Sequence changes in a minibinder against ubiquitin-like protein 3

The target was ubiquitin-like protein 3 from Mortierellaceae.

Target sequence: MADTHTTPAAGSGAGAGAAVDTDMVALTLLLVSGSRTTFTFQANATIEHVKNKVFENWPKEWQDERPASPQSLKILYLGKFLSDGSTLDSNKIQPGATTIVHLTIKAPEQELHGSSKSDSAVK

Starting binder sequence: PNLKGFTPEEREVVETSFRDYRLFLKNPGPSEEDRALMDQIMRDVIRYIERVARERAAAAAGAAANQ

This is the structural model for those sequences.
């Protein structure tokens, strides 16, 4: 077994995905309401970056569902809620045809409907 | 769930949600937060199904009344 004979073939750096931006992931965000929109990201973008970009560019059509913060967004793909520190490519989301993921706005876990103020501690 | 009369786009929402739920149940050890969120999602999917079915029935009744 001669380890020195393994040489990468020429042309291995050519883009093989989308015609123009082979590093870009098309991510289609699907709401349970049936609405969807598509954003693009680099394949090595973190989920945290994805949430920040979506939050900052929240579609006008979705104003009724605007999250309180980027952290309220949860992305569900193949039965997993994607971790903020992971990347699109580490979750098997790669350039090419758009990838459909579910976008959920986390319901506020605090019950702040203006009634229970037990921890408002005079602040 | 009964998807009679749903468009392909509406069916896609429902079918992909149930597929993700089935996959979620196969994942080892989800956090309590993730399980609660998944439960919320599936409640919202059921409400979506009921809403679309109601809107389809109302549209059909309105069309019949106009005849």
């Amino acid at each position: 077994m001669a380890d020195t004979h393994t040489t990468p073939a020429a042309g291995s750096g050519a883009g093989a995905g989308a015609a123009v931006d082979t590093d870009m992931v098309a991510l289609t965000l699907l709401l349970v309401s049936g609405s969807r929109t598509t954003f693009t990201f680099q394949a090595n973008a973190t989920i945290e970056h994805v949430k920040n970009k979506v939050f900052e560019n929240w579609p006008k059509e979705w104003q009724d569902e605007r999250p309180a913060s980027p952290q309220s967004l949860k992305i569900l793909y193949l039965g997993k809620f994607l971790s903020d520190g992971s990347t699109l490519d580490s979750n098997k989301i790669q350039p090419g045809a758009t990838t459909i993921v579910h976008l959920t706005i986390k319901a506020p876990e605090q019950e702040l409907h203006g009634s229970s103020k037990s921890d408002s501690a005079v602040k | 769930p009964n998807l009679k009369g749903f468009t392909p786009e509406e069916r896609e929402v429902v079918e992909t949600s149930f597929r993700d739920y089935r996959l979620f149940l196969k994942n080892p050890g989800p956090s309590e937060e993730d399980r609660a969120l998944m439960d919320q999602i599936m409640r919202d999917v059921i409400r979506y199904i009921e809403r679309v079915a109601r809107e389809r029935a109302a549209a059909a009744a309105g069309a019949a009344a106009n005849q």

None of these binders was made or assayed, and all structures and binding effects were computed.

1. E9P/Y48W was applied to the starting binder, the first parent, and predicted affinity fell. In the second helix, Y48 had lain against target V32, S33 and G34. Tryptophan kept the latter two and hydrogen-bonded to the S33 backbone, but gave up V32. In the first helix, P9 only grazed target R36, as E9 had. The lost V32 contact, the lost negative charge near R36 or helix strain from proline could each have contributed.

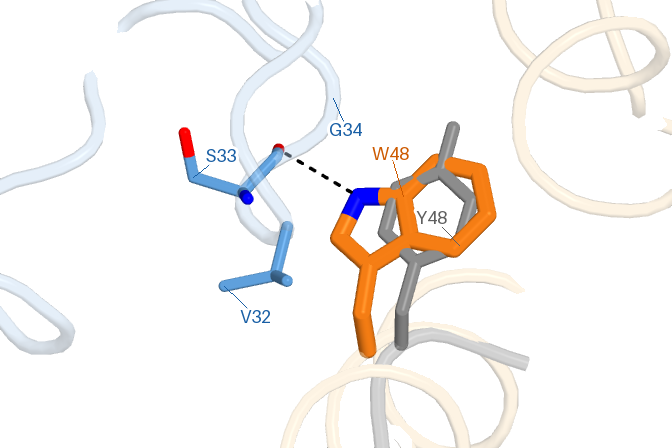
Y48W beside target V32, S33 and G34, with the old binder overlaid on the new pose (old side chain gray, new side chain orange, target residues blue). Dashes in these pictures mark polar contacts in a single prediction; the text counts only contacts that most of the models share.

2. S17F/L23V left predicted affinity about the same. S17 had hydrogen-bonded to target H102; F17 did so through its backbone and also leaned on target L76. V23 kept the leucine's contact with target L78 and added G79. Binder D20 and N27, however, lost hydrogen bonds to target H102 and the G79 backbone, respectively. Added packing may have balanced the polar losses, and the parent was retained.

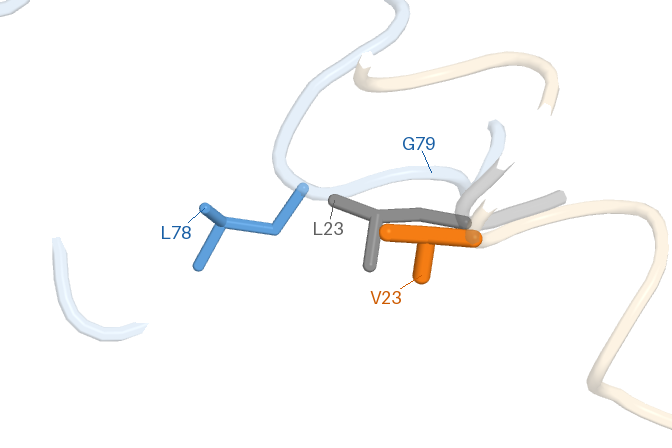
L23V next to target L78 and G79.

3. With I41H/Y48M, both in the second helix, predicted affinity rose. I41 had rested on target F81 and T104, whereas H41 lay against the target strand residues L76 and H102. M48 merely brushed target V32, giving up the tyrosine's wider coverage of that loop. Binder Q40 gained a hydrogen bond to the target I105 backbone, while binder S17 and D20 lost hydrogen bonds. The flat, partly polar histidine ring plausibly suited its new neighbors, though this round did not separate the two changes. This design became the parent.

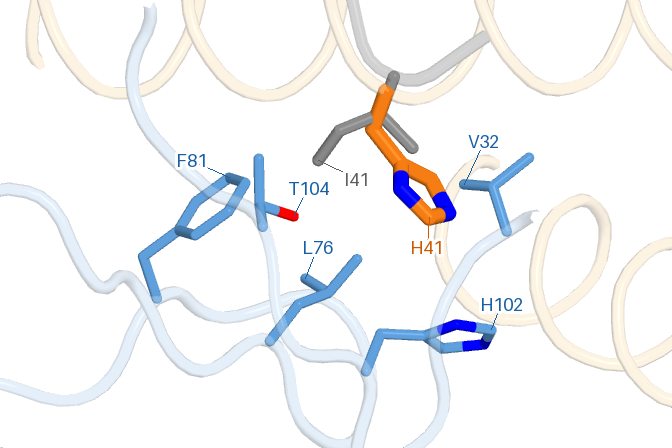
I41H among target V32, L76, F81, H102 and T104.

4. H41V/M48Y came out behind the new parent in the prediction. V41 touched target T104 in place of L76 and H102, and the restored Y48 met target S33 and G34. Binder E33 lost its salt bridge to target K74, and binder V45 parted from target V32. A short, branched valine may have been a poor substitute for the ring, and the returning tyrosine did not rescue the design.

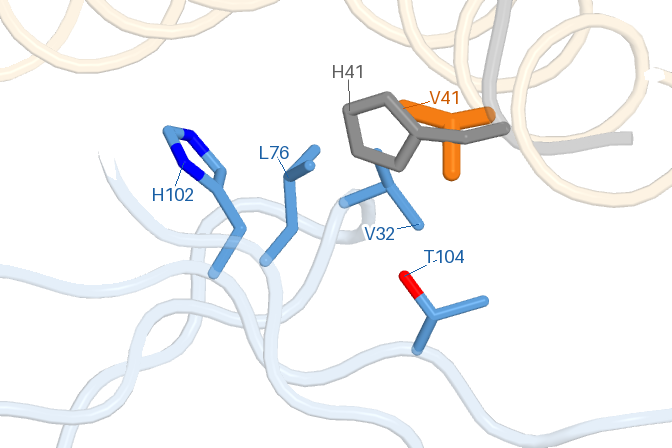
H41V with target V32, L76, H102 and T104.

5. D20N/M48Y was predicted to be tolerated, without a gain, and was not kept. D20, in the first helix, had sat against target L76, L78 and G79. N20 stayed on L76 and hydrogen-bonded to the backbone of L78 and G79, a role suited to an amide that can both donate and accept. Y48 again covered target V32, S33 and G34. Unless the two changes offset each other, position 41 had probably mattered more than position 48 in rounds 3 and 4.

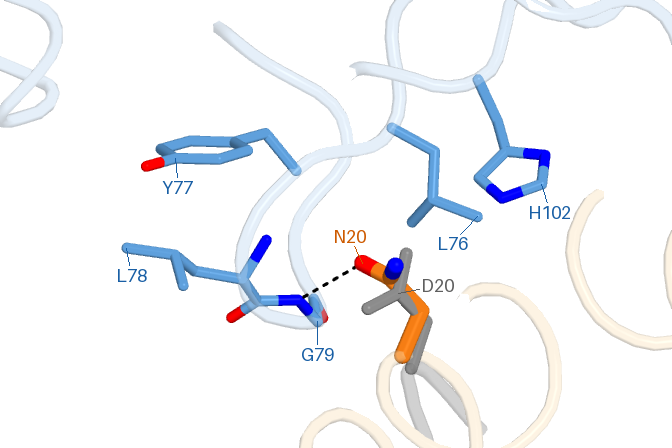
D20N beside target L76, Y77, L78, G79 and H102.

6. S17P/D44A was strongly disfavored by the calculation. P17 pressed on target H102, which the parent's serine only skimmed, and A44 touched target V32 as the aspartate had. Binder T16 stayed against H102 but lost its hydrogen bond to it. Proline lacks the backbone NH that a helix relies on, so distortion of the first helix was a reasonable explanation, although a cost from D44A could not be excluded.

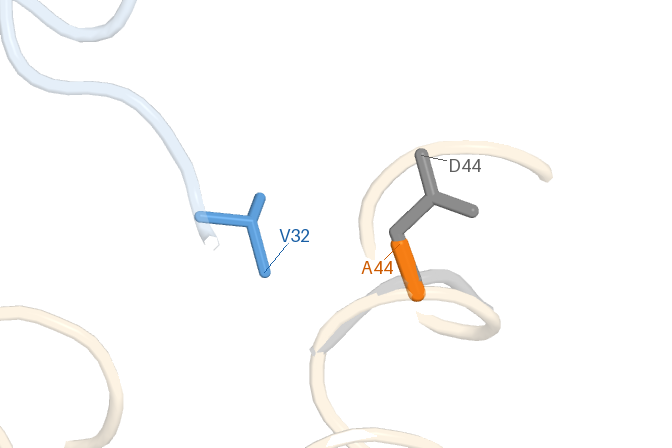
D44A near target V32, with the old binder overlaid on the new pose.

7. N27L/D44Y made no clear difference to predicted affinity. In the loop between the binder's helices, N27 had been in marginal contact with target G79 and K80. L27 settled against K80, whose long aliphatic stem can accommodate a nonpolar neighbor. Y44 lay on target V32 just as D44 had, so the larger ring found no additional partner. The parent was unchanged.

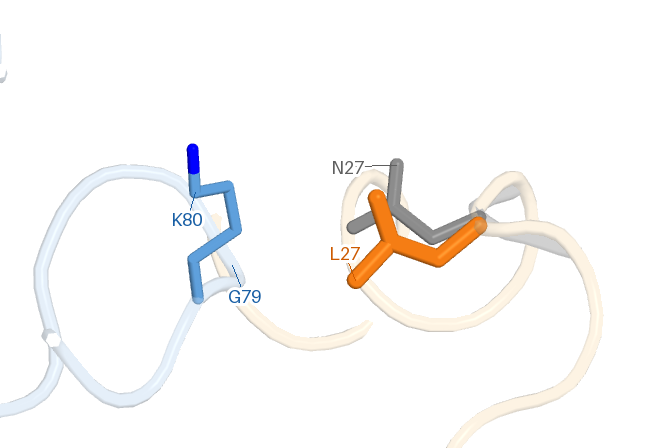
N27L alongside target G79 and K80.

8. Predicted affinity decreased with H41I/G62K. Isoleucine returned to target F81 and T104, leaving L76 and H102, and the hydrogen bond from binder Q40 to the target I105 backbone disappeared. Position 62, far along the second helix, had no stable contact with the target as either glycine or lysine. This round therefore came close to isolating position 41 and suggested that histidine fitted better there, though an indirect effect of the lysine remained possible.

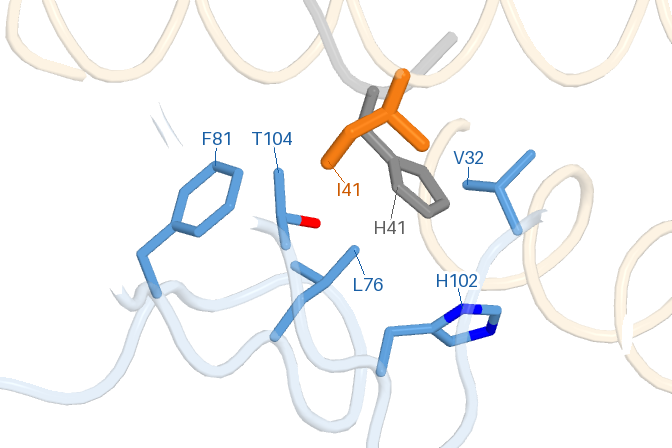
H41I among target V32, L76, F81, H102 and T104.

9. F24Q/D34T was predicted to be severely damaging. In the parent, F24 of the first helix covered target G79, and D34 of the second lay against target F81. The variant could not be placed reliably on the target, so its contacts were unknown. Glycine leaves its backbone exposed for a flat ring to rest on, and losing that arrangement may have mattered, but either change could have been responsible.

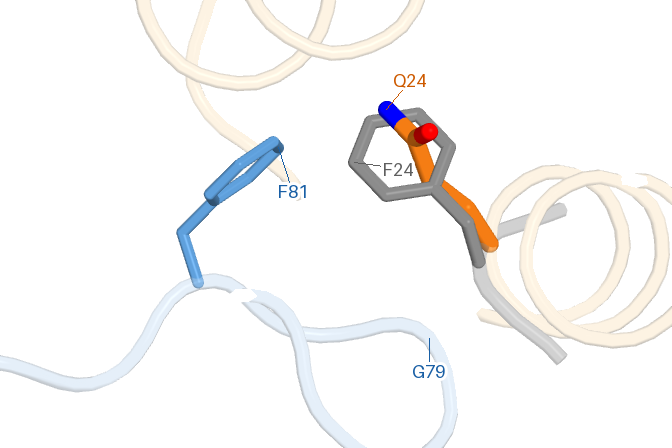
F24Q shown with target G79 and F81.

10. The calculation disfavored L23K/M48E. K23 remained against target L78, like the leucine before it, and E48 made fuller contact with target V32 than the methionine had. The contacts alone did not explain the decline. Both changes did put charged side chains beside nonpolar target residues, where they may have paid for shedding water without gaining an opposite charge as a partner.

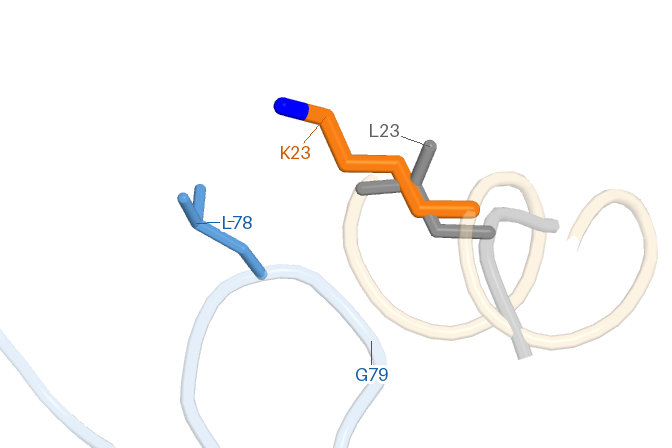
L23K next to target L78 and G79.

11. After S17L/D20Q, predicted affinity fell sharply. L17 lay against target H102, which the serine had scarcely reached. Q20 kept contact with target L76 and hydrogen-bonded to the L78 and G79 backbone, as the tolerated N20 had. Meanwhile, binder H41 left target L76 and H102 for T104, where it formed a hydrogen bond. The two longer side chains may have crowded the histidine out. Bulk at position 17 alone seemed an incomplete explanation, since phenylalanine had been tolerated there in the I41 background.

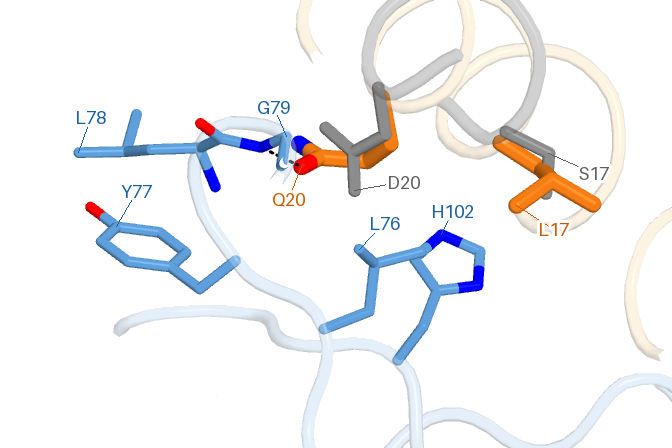
S17L and D20Q with target L76, Y77, L78, G79 and H102.

12. F24Y/V45Y came out far behind in the prediction. Y24 covered target G79 as phenylalanine had, while Y45, in the second helix, extended beyond the valine's partner, target V32, to H102. The binder shifted on the target. Despite some new contacts, it lost the salt bridge from E12 to target R36, the contact of V13 with target V32 and the hydrogen bond from T16 to target H102. The ring at position 45 may have been too large for the original arrangement.

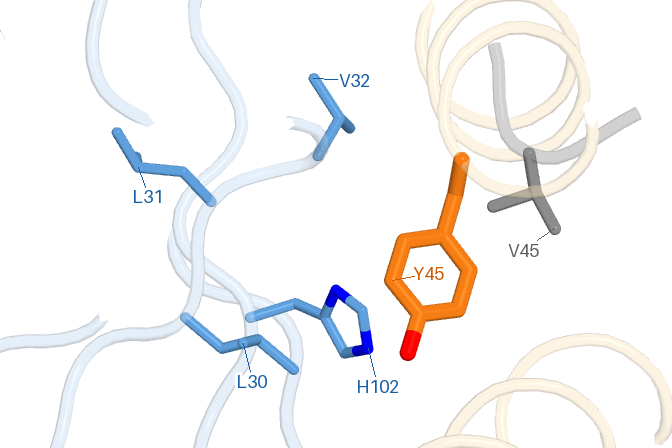
V45Y near target L30, L31, V32 and H102.

13. E33Y/H41N brought a large decrease in predicted affinity. E33, early in the second helix, had formed salt bridges with target K74 and K106; tyrosine touched both lysines but offered no charge to pair with them. N41 hydrogen-bonded to target T104 instead of resting on L76 and H102. Binder L37 also lost contact with target K106. Both the missing charge and the missing histidine ring were plausible causes.

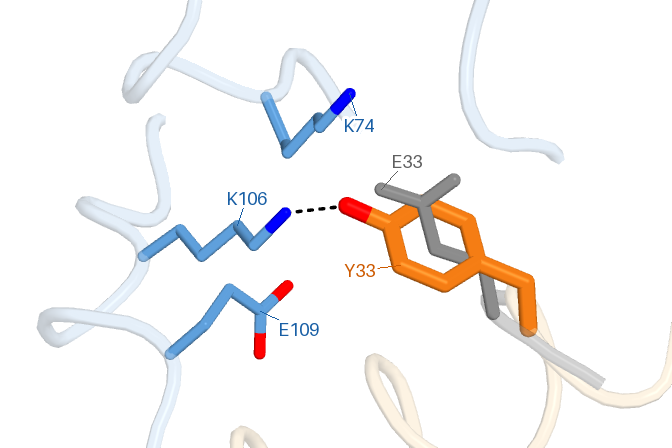
E33Y beside target K74, K106 and E109.

14. D34K/H41L was heavily disfavored by the calculation. The binder adopted a different pose, with K34 beside target G34 rather than the aspartate's partner, target F81. L41 kept target H102 but exchanged L76 for L30. Binder T16 lost its hydrogen bond to target H102, and binder E33 its salt bridge to target K74. Reversing a charge near the target's lysines may have encouraged the move, although its effect was not separated from that of H41L.

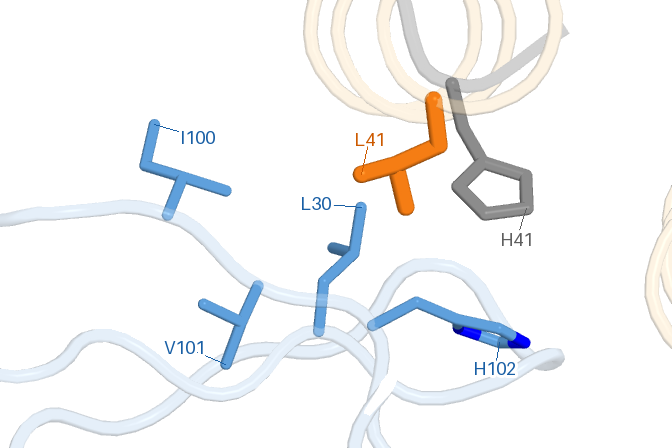
H41L with target L30, I100, V101 and H102, the old binder being overlaid on the new pose.

15. T16I/H41I lowered predicted affinity. I16 made nonpolar contact with target I100 and H102 but lacked the threonine's hydroxyl, and the hydrogen bond to H102 was lost; binder S17 formed one instead. I41 again turned from target L76 and H102 toward F81 and T104. Because round 8 had shown a similar decline with H41I, this result did not establish a separate cost for T16I.

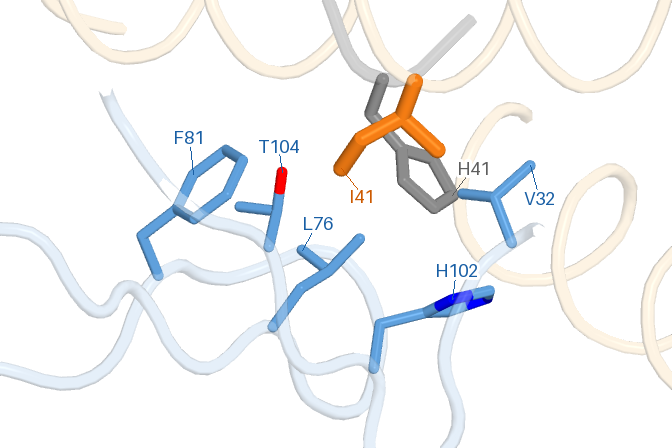
H41I shown against target V32, L76, F81, H102 and T104.

16. N27L/V45T came out ahead in the prediction. L27 replaced the asparagine's glancing contacts with firmer packing against target K80. T45 only brushed target V32, where valine had sat more closely, and binder T16 added packing to its hydrogen bond with target H102. N27L had brought no gain alongside D44Y, so the benefit could have come from V45T, from the pair, or from a leucine effect that D44Y had masked. Both changes were carried into the new parent.

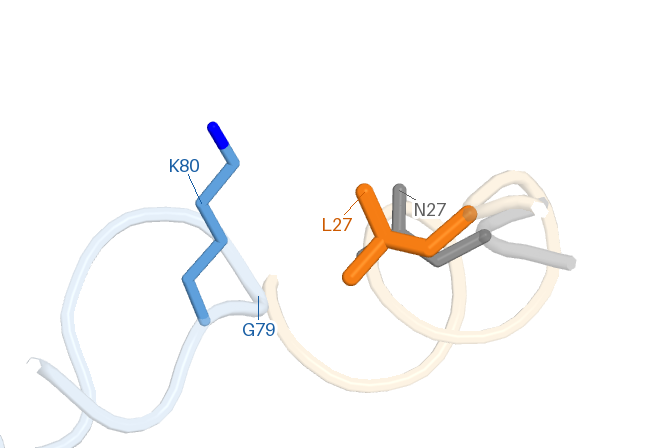
N27L next to target G79 and K80.

17. With E9A/H41V, predicted affinity fell relative to that parent. E9 had lain against target R36, whereas A9 touched target G34 and no longer offered a negative charge to the arginine. V41 reached target L76, F81 and T104 but not H102. The result agreed with earlier replacements of the histidine, although E9A may have shared the cost, and neither change was kept.

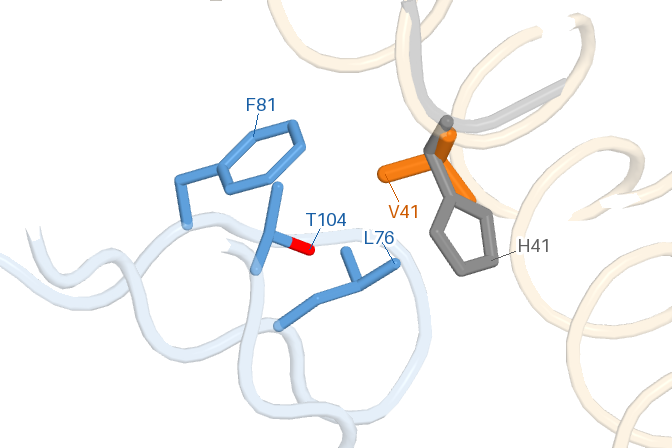
H41V beside target L76, F81 and T104, with the old binder overlaid on the new pose.

The best design was that of round 16, which carried N27L/I41H/V45T/Y48M. It came out far ahead of the starting binder in the prediction, and its interface was modelled with confidence.

Final binder sequence: PNLKGFTPEEREVVETSFRDYRLFLKLPGPSEEDRALMDQHMRDTIRMIERVARERAAAAAGAAANQ

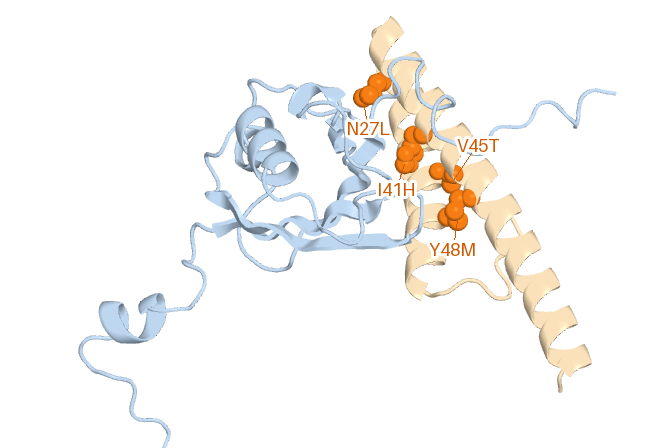
The whole final complex, with the target pale blue, the binder pale orange and the side chains that differ from the start as orange spheres.

Overall, the predictions favored two helices laid across the target's strands and adjoining loops. The best-supported preference was for histidine at binder position 41, against target L76 and H102. Every design that replaced it, whether with valine, isoleucine, leucine or asparagine, fell behind, though each carried a second change. Elsewhere in the second helix, the favored design placed acidic E33 between target K74 and K106, set D34 and nonpolar L37 and M38 around target F81, and hydrogen-bonded Q40 to the target I105 backbone.

In the first helix, it offered acidic E9 and E12 to target R36, nonpolar V13 to target L30 and V32, and hydrogen-bonding T16 to target H102. The target stretch from L76 to K80 was met by a short polar side chain at position 20, where aspartate or asparagine appeared acceptable, and by hydrophobic L23, F24 and L27. Binder positions 12, 13, 37, 38 and 40 were never varied, so their roles rested on modelled contacts alone. Near target V32, the calculation accepted aspartate or tyrosine at 44, a small valine or threonine at 45, and methionine or tyrosine at 48.

Within the limits of paired changes, the predictions argued against proline in the first helix, lengthening positions 17 and 20 together, a large ring at 45, and charges facing target L78 and V32 from positions 23 and 48. They also strongly disfavored every design that replaced binder F24, E33 or D34.